# Designing an antibody against a bacterial phosphatase

The target is bacterial 3-deoxy-manno-octulosonate-8-phosphatase, with this sequence: MIKLIVLDVDGTLTDGKLYVTNLGDEMKAFNVKDGLGITQAISQGKEIAIITGKTSQIVTKRCQELGIKEIHQGIKNKIATLDLILEKYSISYDNVAYMGDDLIDLAVMKKCKLAGAPKDSVEEILNISDFISTKNGGDGAVREFIEYILKKENLWNNVVNHFVPTEQ

The starting binder is an antibody Fv, made of heavy and light variable domains: VH: QVQLVQSGAEVKKPGASVKVSCKASGYDFTGYWMHWVRQAPGQRLEWMGDIAPRSGRAGYNQKFKGRVTITRDTSASTAYMELSSLRSEDTAVYYCARERGDILDSWGQGTLVTVSS VL: DIVMTQSPLSLPVTPGEPASISCRSRQSLQDSDGTSYVAWYLQKPGQSPQLLIYKADNRESGVPDRFSGSGSGTDFTLKISRVEAEDVGVYYCFQYEYYPLTFGGGTKLEIK

Co-folded model of the target and the binder:
């Protein structure tokens, strides 16, 4: 059973483009379908974690909006950070689904039960992934990954029924 | 030594609610998921839901969603299951069980809940 | 929901003889890692369930080696090489590959 879904940000929740100005302002674009997927995974009892090398208040605000409590930014060693999360919740890599798109995710993704990749991931990531989305990063890849996880565990009907109430 | 000690038997009327407690000892309560399973007289075991004690996030069998609430108090090392709108078919023994490595390895003694008019 | 079908429903056994209990599902319980997430529990009269076998064929610590599990995919078997008087009770198979987690209907083992 997957208990933890770990997501990279740039190139996974976003399209991987950097939008910066001469004054140092930055922008990030997130997909609302990914957002609903994340909130519905949480409603089905999944823990969500963000592990990213960059630090951004944009990411912090988006995570808070979605109810993500495990926000890990400025991370140099993704395995070491994930090891701490696993210890905190007393779970193992056998309970982890991880979606990432580039070489910095390769080592940690190889350790996880379920490795997922956006369509536009680098070849090395695609080659080790158990799930390859039909969507690019920032364009619904995370949503597809979450749907796959919840369907595989027979939880997706609970999500659909929440939006189409039944009498039982 | 892992121990799960449940609250005592209860008798309830239809339409009432019941809250069963499960006090854990002999291990780090927040480090292991807790499940609730019931068994009606002469019937099979039926999974009701689970809880991650550190975060408090719960998952439910859809059969019981809307009537069952699983909670915990980390300072008391205690998990709770509350079942509302009781029916006669809810008469059962209710168990808590600790998860280790995805499997339910330690069980409470069970709590009989009887629903009768 | 995954239906776990056990057979036989009742199993009278002479002490010292072997016993075999079957459990079947309609869908494969084998995960992509090749492991079948099936367990076996014994519920002795008046007691809580106790774990015997997990991941189809792994014996839990402290369980006598006369108990063994086998099978994969949709068909699973619990074997007791020599039944003892203390083995009396109801045996349940259990799947933990899909939500909701589900138990079999049980097999009552009795001494003749």
């Amino acid at each position: 059973m997957i208990k933890l879904i770990v997501l990279d940000v740039d190139g996974t929740l976003t399209d991987g483009k950097l939008y910066v100005t001469n004054l140092g302002d930055e922008m990030k674009a997130f997909n609302v379908k990914d957002g609903l997927g994340i909130t519905q995974a949480i409603s089905q009892g999944k823990e969500i974690a963000i592990i990213t090398g960059k630090t951004s208040q944009i990411v912090t605000k988006r995570c808070q909006e979605l109810g993500i409590k495990e926000i890990h930014q400025g991370i140099k060693n993704k395995i070491a950070t994930l090891d701490l999360i696993l210890e905190k919740y007393s779970i193992s890599y056998d309970n982890v689904a991880y979606m990432g798109d580039d070489l910095i995710d390769l080592a940690v993704m190889k350790k996880c039960k379920l490795a997922g990749a956006p369509k536009d991931s680098v070849e090395e990531i695609l080659n080790i992934s158990d799930f390859i989305s039909t969507k690019n990063g920032g364009d619904g890849a995370v949503r597809e990954f979450i749907e796959y996880i919840l369907k595989k565990e027979n939880l997706w009907n609970n999500v659909v029924n929440h939006f189409v109430p039944t009498e039982q | 030594q892992v121990q799960l000690v449940q609250s005592g038997a209860e008798v309830k009327k239809p339409g009432a609610s019941v809250k069963v407690s499960c006090k854990a000892s002999g291990y780090d309560f927040t480090g292991y998921w807790m499940h609730w399973v019931r068994q009606a007289p002469g019937q099979r075991l039926e999974w009701m839901g689970d809880i991650a004690p550190r975060s408090g996030r719960a998952g439910y069998n859809q059969k019981f969603k809307g009537r069952v609430t699983i909670t915990r108090d980390t300072s008391a090392s205690t998990a709770y299951m509350e079942l509302s709108s009781l029916r006669s078919e809810d008469t059962a023994v209710y168990y808590c069980a600790r998860e280790r490595g995805d499997i339910l390895d330690s069980w409470g003694q069970g709590t009989l809940v009887t629903v009768s008019s | 929901d995954i239906v776990m079908t056990q057979s036989p429903l009742s199993l009278p056994v002479t002490p010292g003889e072997p016993a075999s209990i079957s459990c079947r599902s309609r869908q494969s319980l084998q995960d992509s890692d090749g492991t079948s997430y099936v367990a076996w529990y014994l519920q002795k009269p008046g007691q809580s369930p106790q774990l015997l076998i997990y991941k189809a064929d792994n014996r839990e610590s402290g369980v006598p080696d006369r108990f063994s599990g086998s099978g994969s995919g949709t068909d699973f078997t619990l074997k007791i090489s020599r039944v003892e008087a203390e083995d009396v009770g109801v045996y349940y198979c259990f799947q933990y590959e899909y939500y909701p987690l589900t138990f079999g209907g049980g097999t009552k083992l009795e001494i003749k």

Every structure and binding outcome here is computed, not measured. Numbering runs sequentially along each chain, without an antibody numbering scheme. Binder residues are marked heavy or light, and the others belong to the target.

The site is largely loops and helices, rich in charged side chains. Heavy Trp33, Glu99 and Asp102 gather around the target's Lys3, while heavy CDR2 reaches Glu47, Lys88 and Tyr89. Light CDR1 offers two aspartates to Lys113, and light CDR3 lies along Lys152 to Leu155. Each variant is built from, and compared with, the best design so far, called the working design.

## Heavy R57N and light Y99A

What happens when two large interface side chains shrink? Predicted affinity rises sharply, and this variant becomes the working design.

In CDR2, heavy Arg57 forms a salt bridge with Glu47, touches Ile42 and hydrogen-bonds to the Gly67 backbone. Asparagine instead rests on Gly45 and hydrogen-bonds to Glu47 and the Lys46 backbone. In CDR3, light Ala99 gives up the tyrosine's packing on Met1 and Glu153, but keeps Leu155 and the backbone bonds to Glu153 and Asn154.

Elsewhere, heavy Trp33 gains Glu47, heavy Gly31 adds a backbone bond to Ser90, and light Lys55 pairs with Asp94. Shorter side chains may let the antibody settle better, though the replacements share the credit.

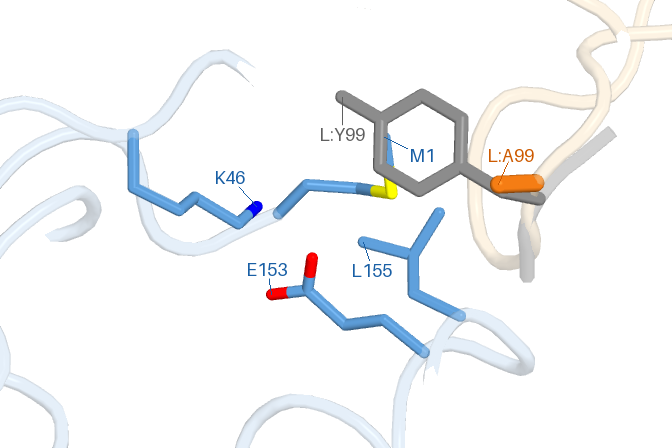
Light Y99A beside the target's Met1, Lys46, Glu153 and Leu155, with old side chains gray, new ones orange and target residues blue. In every panel, a dashed line is a polar contact in that particular model; a bond that most other predictions lack is treated as absent in the text.

## Heavy G59P with light D31N, Y96E and Y98H

How do a proline and three polar substitutions fare? The variant scores far below the working design and has no reliable pose.

Only the old contacts can guide us. Light Asp31 pairs with Lys113, which neutral asparagine cannot do by charge, and light Tyr98 covers Glu153 and Asn154. Heavy Gly59 and light Tyr96 merely graze the target, although proline could strain the backbone.

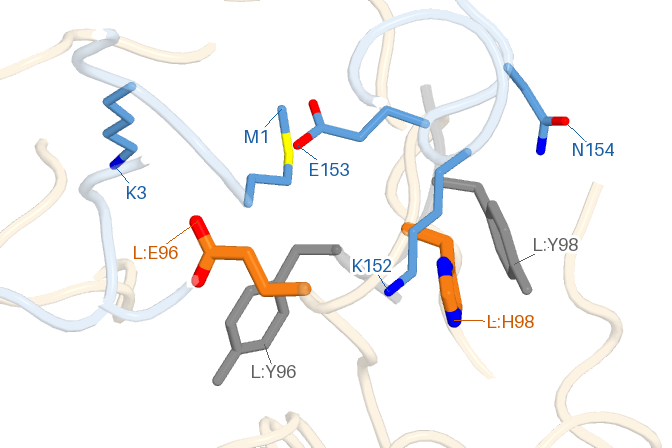
Light Y98H and Y96E with the target's Met1, Lys3, Lys152, Glu153 and Asn154.

## Heavy G31Q, G59D and E99I with light Y98L

What if two glycines gain side chains while a glutamate and a tyrosine turn aliphatic? Predicted binding is greatly reduced, and the complex cannot be modelled with confidence.

Isoleucine cannot replace the salt bridge from heavy Glu99 to Lys3. Heavy Gly31 bonds to Ser90 through its backbone, a close approach that glutamine might disturb. Light position 98 also loses its ring, so several causes are plausible.

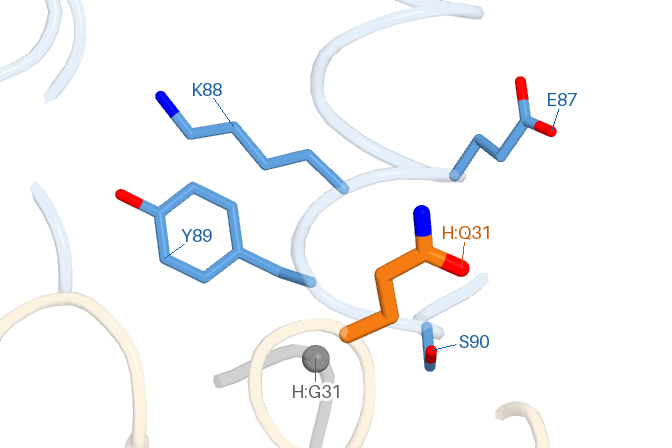
Heavy G31Q near the target's Glu87, Lys88, Tyr89 and Ser90.

## Heavy R54S, A58P and I103V with light A99N

Does exchanging an arginine for serine, among other replacements, help? This variant is expected to be a much weaker binder.

Heavy Ser54 hydrogen-bonds to Tyr89 but lacks the arginine's hold on Lys88. Light Asn99 reaches Met1 and drops the Asn154 bond. Heavy Pro58 only skims the target, and heavy Val103 makes no lasting contact. Despite a new salt bridge from light Asp31 to Lys152, heavy Trp33 leaves Tyr89 and Ile91, and heavy Asn57 loses its Glu47 bond. The heavy chain may be seated less well.

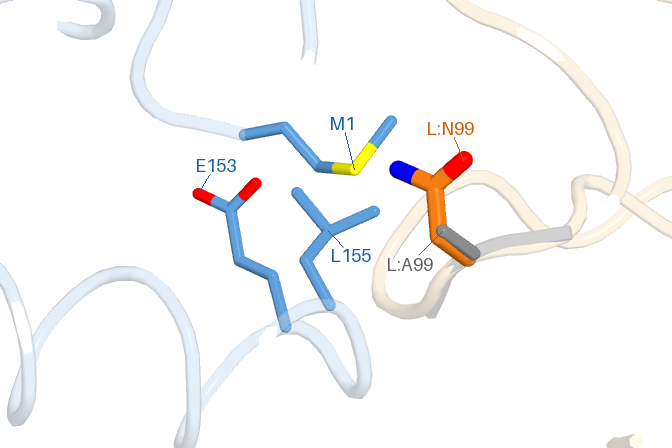
Light A99N with the target's Met1, Glu153 and Leu155.

## Heavy Y32H and S55T with light S32D and A99N

What do four fairly modest substitutions add up to? The variant underperforms badly in silico, with no trustworthy pose.

In the working design, heavy Tyr32 lies against Ser90 and heavy Ser55 hydrogen-bonds to Glu47. Threonine keeps the hydroxyl, but its methyl could crowd that bond. Light Ser32 just brushes Lys152, and light Ala99 sits against Leu155. The cause remains unresolved.

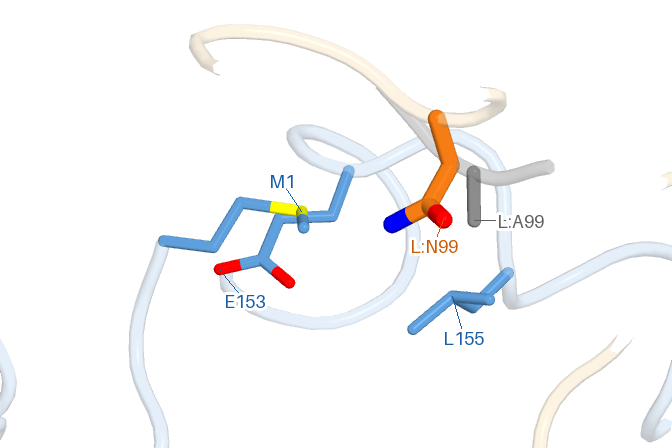
Light A99N alongside the target's Met1, Glu153 and Leu155.

## Heavy R54Y, E99F and D102L with light E97R

Can aromatic and hydrophobic groups stand in for heavy-chain charges? Predicted affinity falls steeply.

Heavy Tyr54 still contacts Lys88 and Tyr89, and light Arg97 stays peripheral. In heavy CDR3, however, Phe99 only leans on Lys3 where glutamate paired with it, and Leu102 loses the hydrogen bond to Asn95. Heavy Trp33 also lets go of Glu47, Tyr89 and Ile91. Covering a lysine without balancing its charge is probably costly.

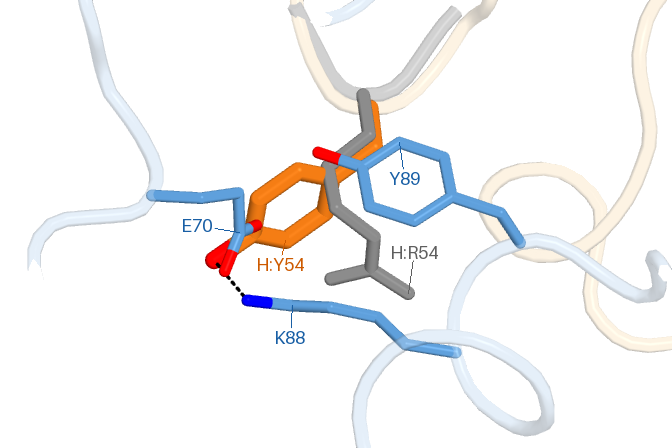
Heavy R54Y near the target's Glu70, Lys88 and Tyr89.

## Heavy W33H and A52G

How does the interface respond to a smaller ring and one less methyl? The variant scores far lower, and its placement is uncertain.

Heavy Trp33, in CDR1, spans Lys3, Glu47, Tyr89 and Ile91, whereas heavy Ala52 hardly meets Glu47. Losing the broad indole is the likelier cause, though glycine could also loosen CDR2.

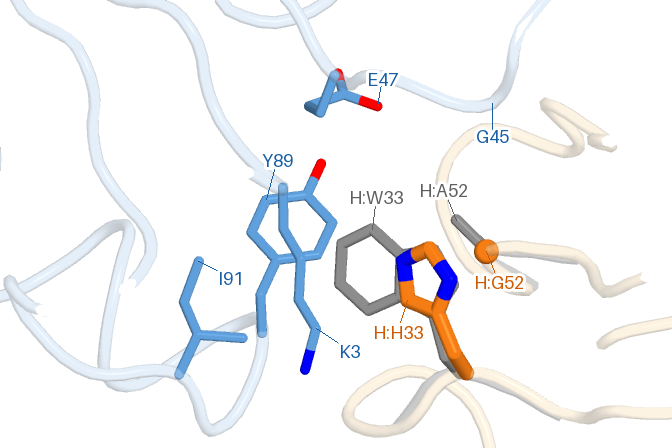
Heavy W33H and A52G with the target's Lys3, Gly45, Glu47, Tyr89 and Ile91.

## Heavy A58Q and light A99F

What follows when two alanines grow? Predicted binding is sharply reduced.

Heavy Gln58 gains a backbone bond to Gly45, light Phe99 adds packing on Met1, and light Asp31 pairs with Lys152. Yet heavy Gly31 loses a bond to Ser90, and light Lys55 parts from Asp94. Both contacts arrived with the first variant, so added bulk may undo that seating.

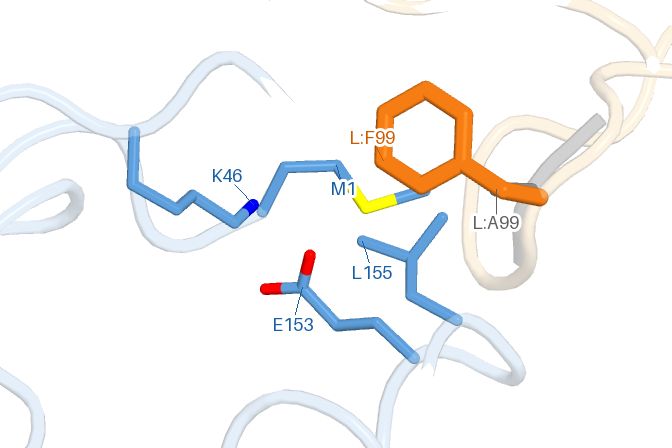
Light A99F beside the target's Met1, Lys46, Glu153 and Leu155.

## Heavy R54A with light S32D, T35I and E97R

What comes of trimming heavy CDR2 while changing light-chain charges? The variant outperforms the working design in silico and takes its place.

Light Asp32, in CDR1, turns serine's glancing contact with Lys152 into a salt bridge. Heavy Ala54 keeps Tyr89 but releases Lys88, and heavy Asn57 slips off Gly45. Light Ile35 has no persistent contact, and light Arg97 only grazes Met1 and Glu153.

The new charge pair is a plausible source of the gain. Light S32D and E97R have each appeared in a poorly scoring variant, which shows how much accompanying replacements matter.

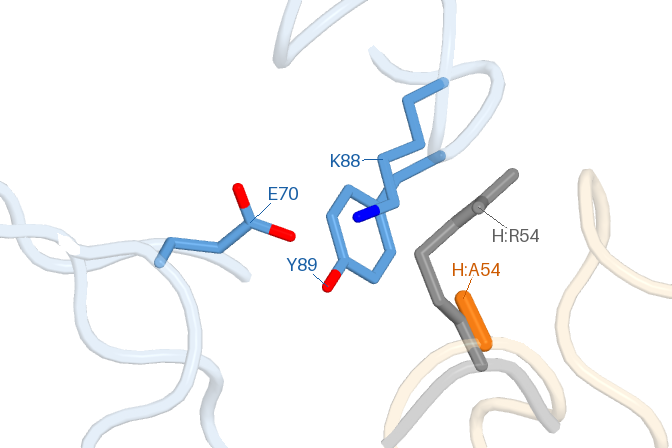
Heavy R54A with the target's Glu70, Lys88 and Tyr89.

## Heavy N57S and G59A with light D33S and Y37F

How much do small changes to CDR2 and CDR1 matter? The variant is expected to bind much more weakly.

Heavy Ser57 shifts to Ile42, abandoning asparagine's bonds to Lys46 and Glu47, while heavy Ala59 presses on Gln44. Light Ser33 reduces the Lys113 salt bridge to a hydrogen bond, and light Phe37 makes little contact. Heavy Gly31 loses its Ser90 bonds. New contacts from heavy Tyr32, Trp33 and Ala52 apparently do not compensate.

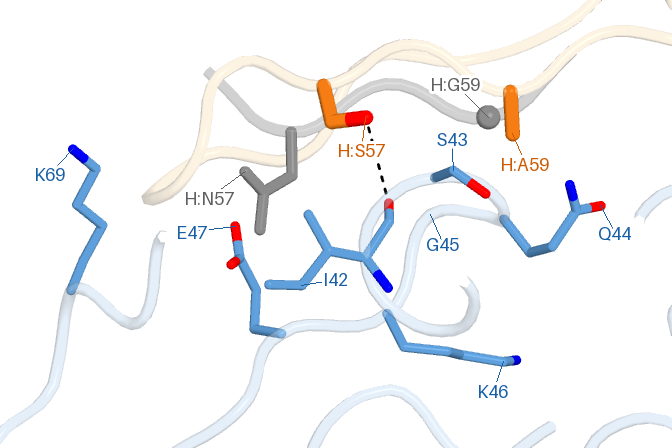
Heavy N57S and G59A with the target's Ile42 through Glu47 and Lys69.

## Heavy A52L, R100K and L104F with light Y98F

What does a larger side chain in heavy CDR2 do alongside three conservative swaps? Predicted binding is improved, and all four replacements enter the working design.

Heavy Leu52 packs against Glu47 and Tyr89, where alanine scarcely reached. Light Phe98 keeps the tyrosine's contacts with Lys152, Glu153 and Asn154, suggesting that the hydroxyl is dispensable. Heavy Lys100 and Phe104 stay largely off the target, and heavy Gly31 loses one Ser90 bond. Leucine filling a gap is the simplest explanation, but it is not tested alone.

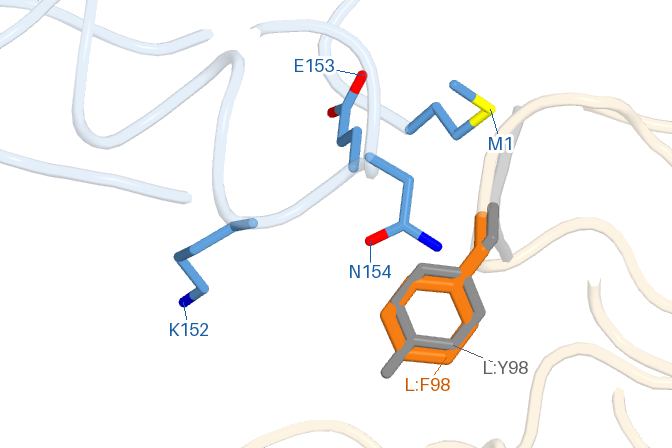
Light Y98F against the target's Met1, Lys152, Glu153 and Asn154.

## Heavy G59R and light R97I

What if two positions at the fringe change character? The variant scores far below the working design.

Heavy Arg59 now rests on Gln44, while light Ile97 grazes Met1 and Glu153 just as arginine does. These contacts do not explain the drop. Proline, aspartate, alanine and arginine at heavy 59 all accompany large losses, hinting that glycine's size or flexibility matters.

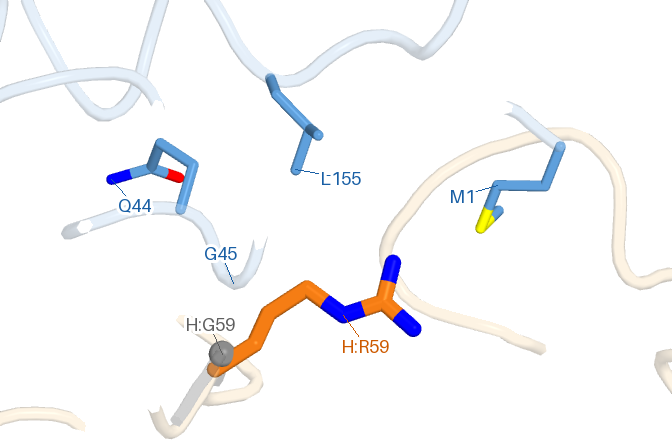
Heavy G59R near the target's Met1, Gln44, Gly45 and Leu155.

## Heavy D102Q and light Y37R

How does a shift toward positive charge play out? Predicted affinity falls a long way, and no dependable pose emerges.

Heavy Asp102 hydrogen-bonds to Asn95 near Lys3, and light Tyr37 sits close to Lys113. Removing an acid and adding an arginine near these lysines may spoil the charge match.

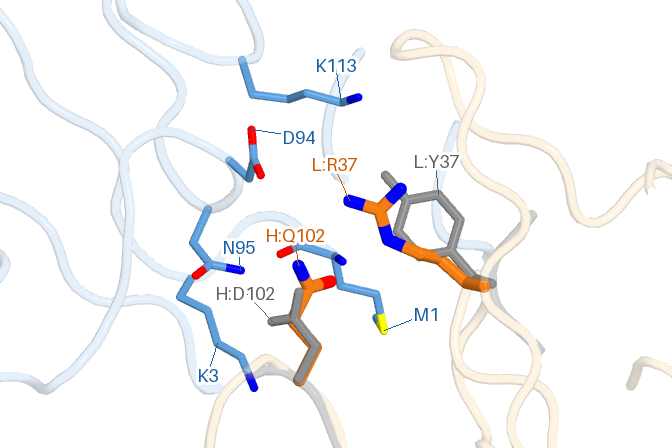
Heavy D102Q and light Y37R, laid onto the earlier design's pose, with the target's Met1, Lys3, Asp94, Asn95 and Lys113.

## Heavy W33Y and A58T with light R97E and F98Y

Can tyrosine do tryptophan's job while two light positions revert? The variant underperforms in silico.

Heavy Tyr33 keeps Lys3 but loses Glu47 and Ile91. Light Tyr98 no longer covers Lys152, and light Glu97 remains marginal. Several polar contacts appear, including heavy Thr58 with the Gly45 backbone and heavy Asp102 with Lys3, but they seem not to repay the lost packing.

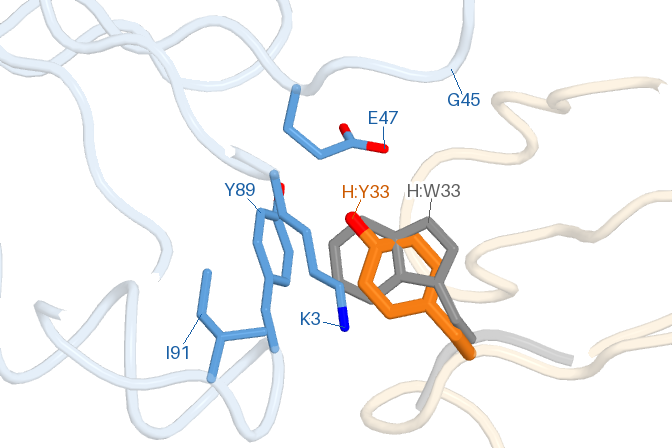
Heavy W33Y with the target's Lys3, Gly45, Glu47, Tyr89 and Ile91.

## Heavy Y32H with light D57S, R97L and A99Q

What do histidine and glutamine bring to this mix? The variant is expected to be a weaker binder.

Heavy His32 adds a hydrogen bond to Ser90, and light Gln99 adds Met1 packing and an Asn154 backbone bond. Light Ser57 and Leu97 contribute little directly. Lys152 gains light Asp31 as a partner but loses light Phe98. The contacts give no clear cause, although every enlargement of light Ala99 accompanies a lower score.

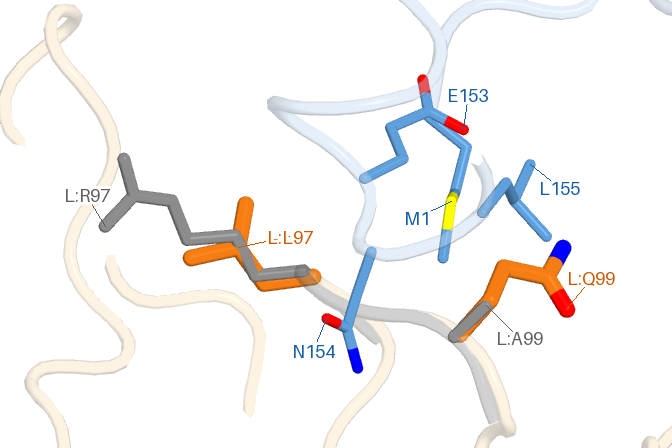
Light A99Q and R97L with the target's Met1, Glu153, Asn154 and Leu155.

## The resulting design

The best design carries heavy A52L, R54A, R57N, R100K and L104F with light S32D, T35I, E97R, Y98F and Y99A. It scores far above the start, and its interface is predicted with confidence.

Its sequence is: VH: QVQLVQSGAEVKKPGASVKVSCKASGYDFTGYWMHWVRQAPGQRLEWMGDILPASGNAGYNQKFKGRVTITRDTSASTAYMELSSLRSEDTAVYYCAREKGDIFDSWGQGTLVTVSS VL: DIVMTQSPLSLPVTPGEPASISCRSRQSLQDDDGISYVAWYLQKPGQSPQLLIYKADNRESGVPDRFSGSGSGTDFTLKISRVEAEDVGVYYCFQYRFAPLTFGGGTKLEIK

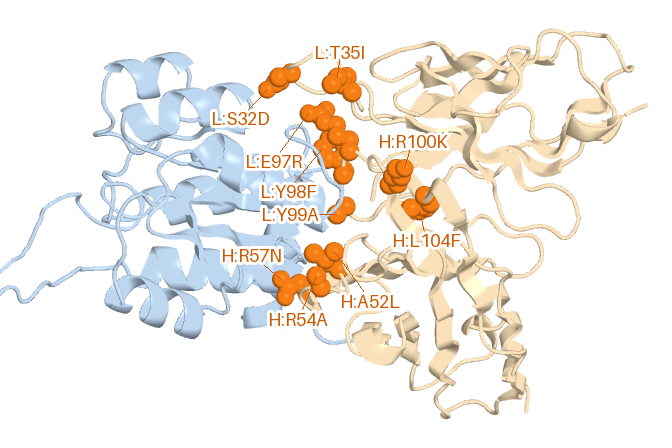
The final complex, with the target pale blue, the binder pale orange and side chains that differ from the start as orange spheres.

## What this target wants

The predictions favor acids facing the target's lysines: heavy Glu99 at Lys3, light Asp31 and Asp33 at Lys113, and light Asp32 at Lys152. Heavy Asp102 at Asn95 and light Lys55 at Asp94 extend this polar network.

Around Glu47, Tyr89 and Ile91, they favor broad packing from heavy Trp33 and Leu52, with short hydrogen-bonding side chains, heavy Ser55 and Asn57, addressing Glu47. Heavy Gly31 and Tyr32 meet Ser90. Along Lys152 to Leu155, they favor an aromatic ring at light 98 and alanine at light 99, whose backbone bonds to Glu153.

They argue against neutralizing the interface acids, shrinking heavy Trp33, or replacing heavy Ala58, heavy Gly59 or light Ala99 with something larger. Since replacements always come in groups, these preferences are inferences, and extra contacts alone do not reliably improve predicted binding.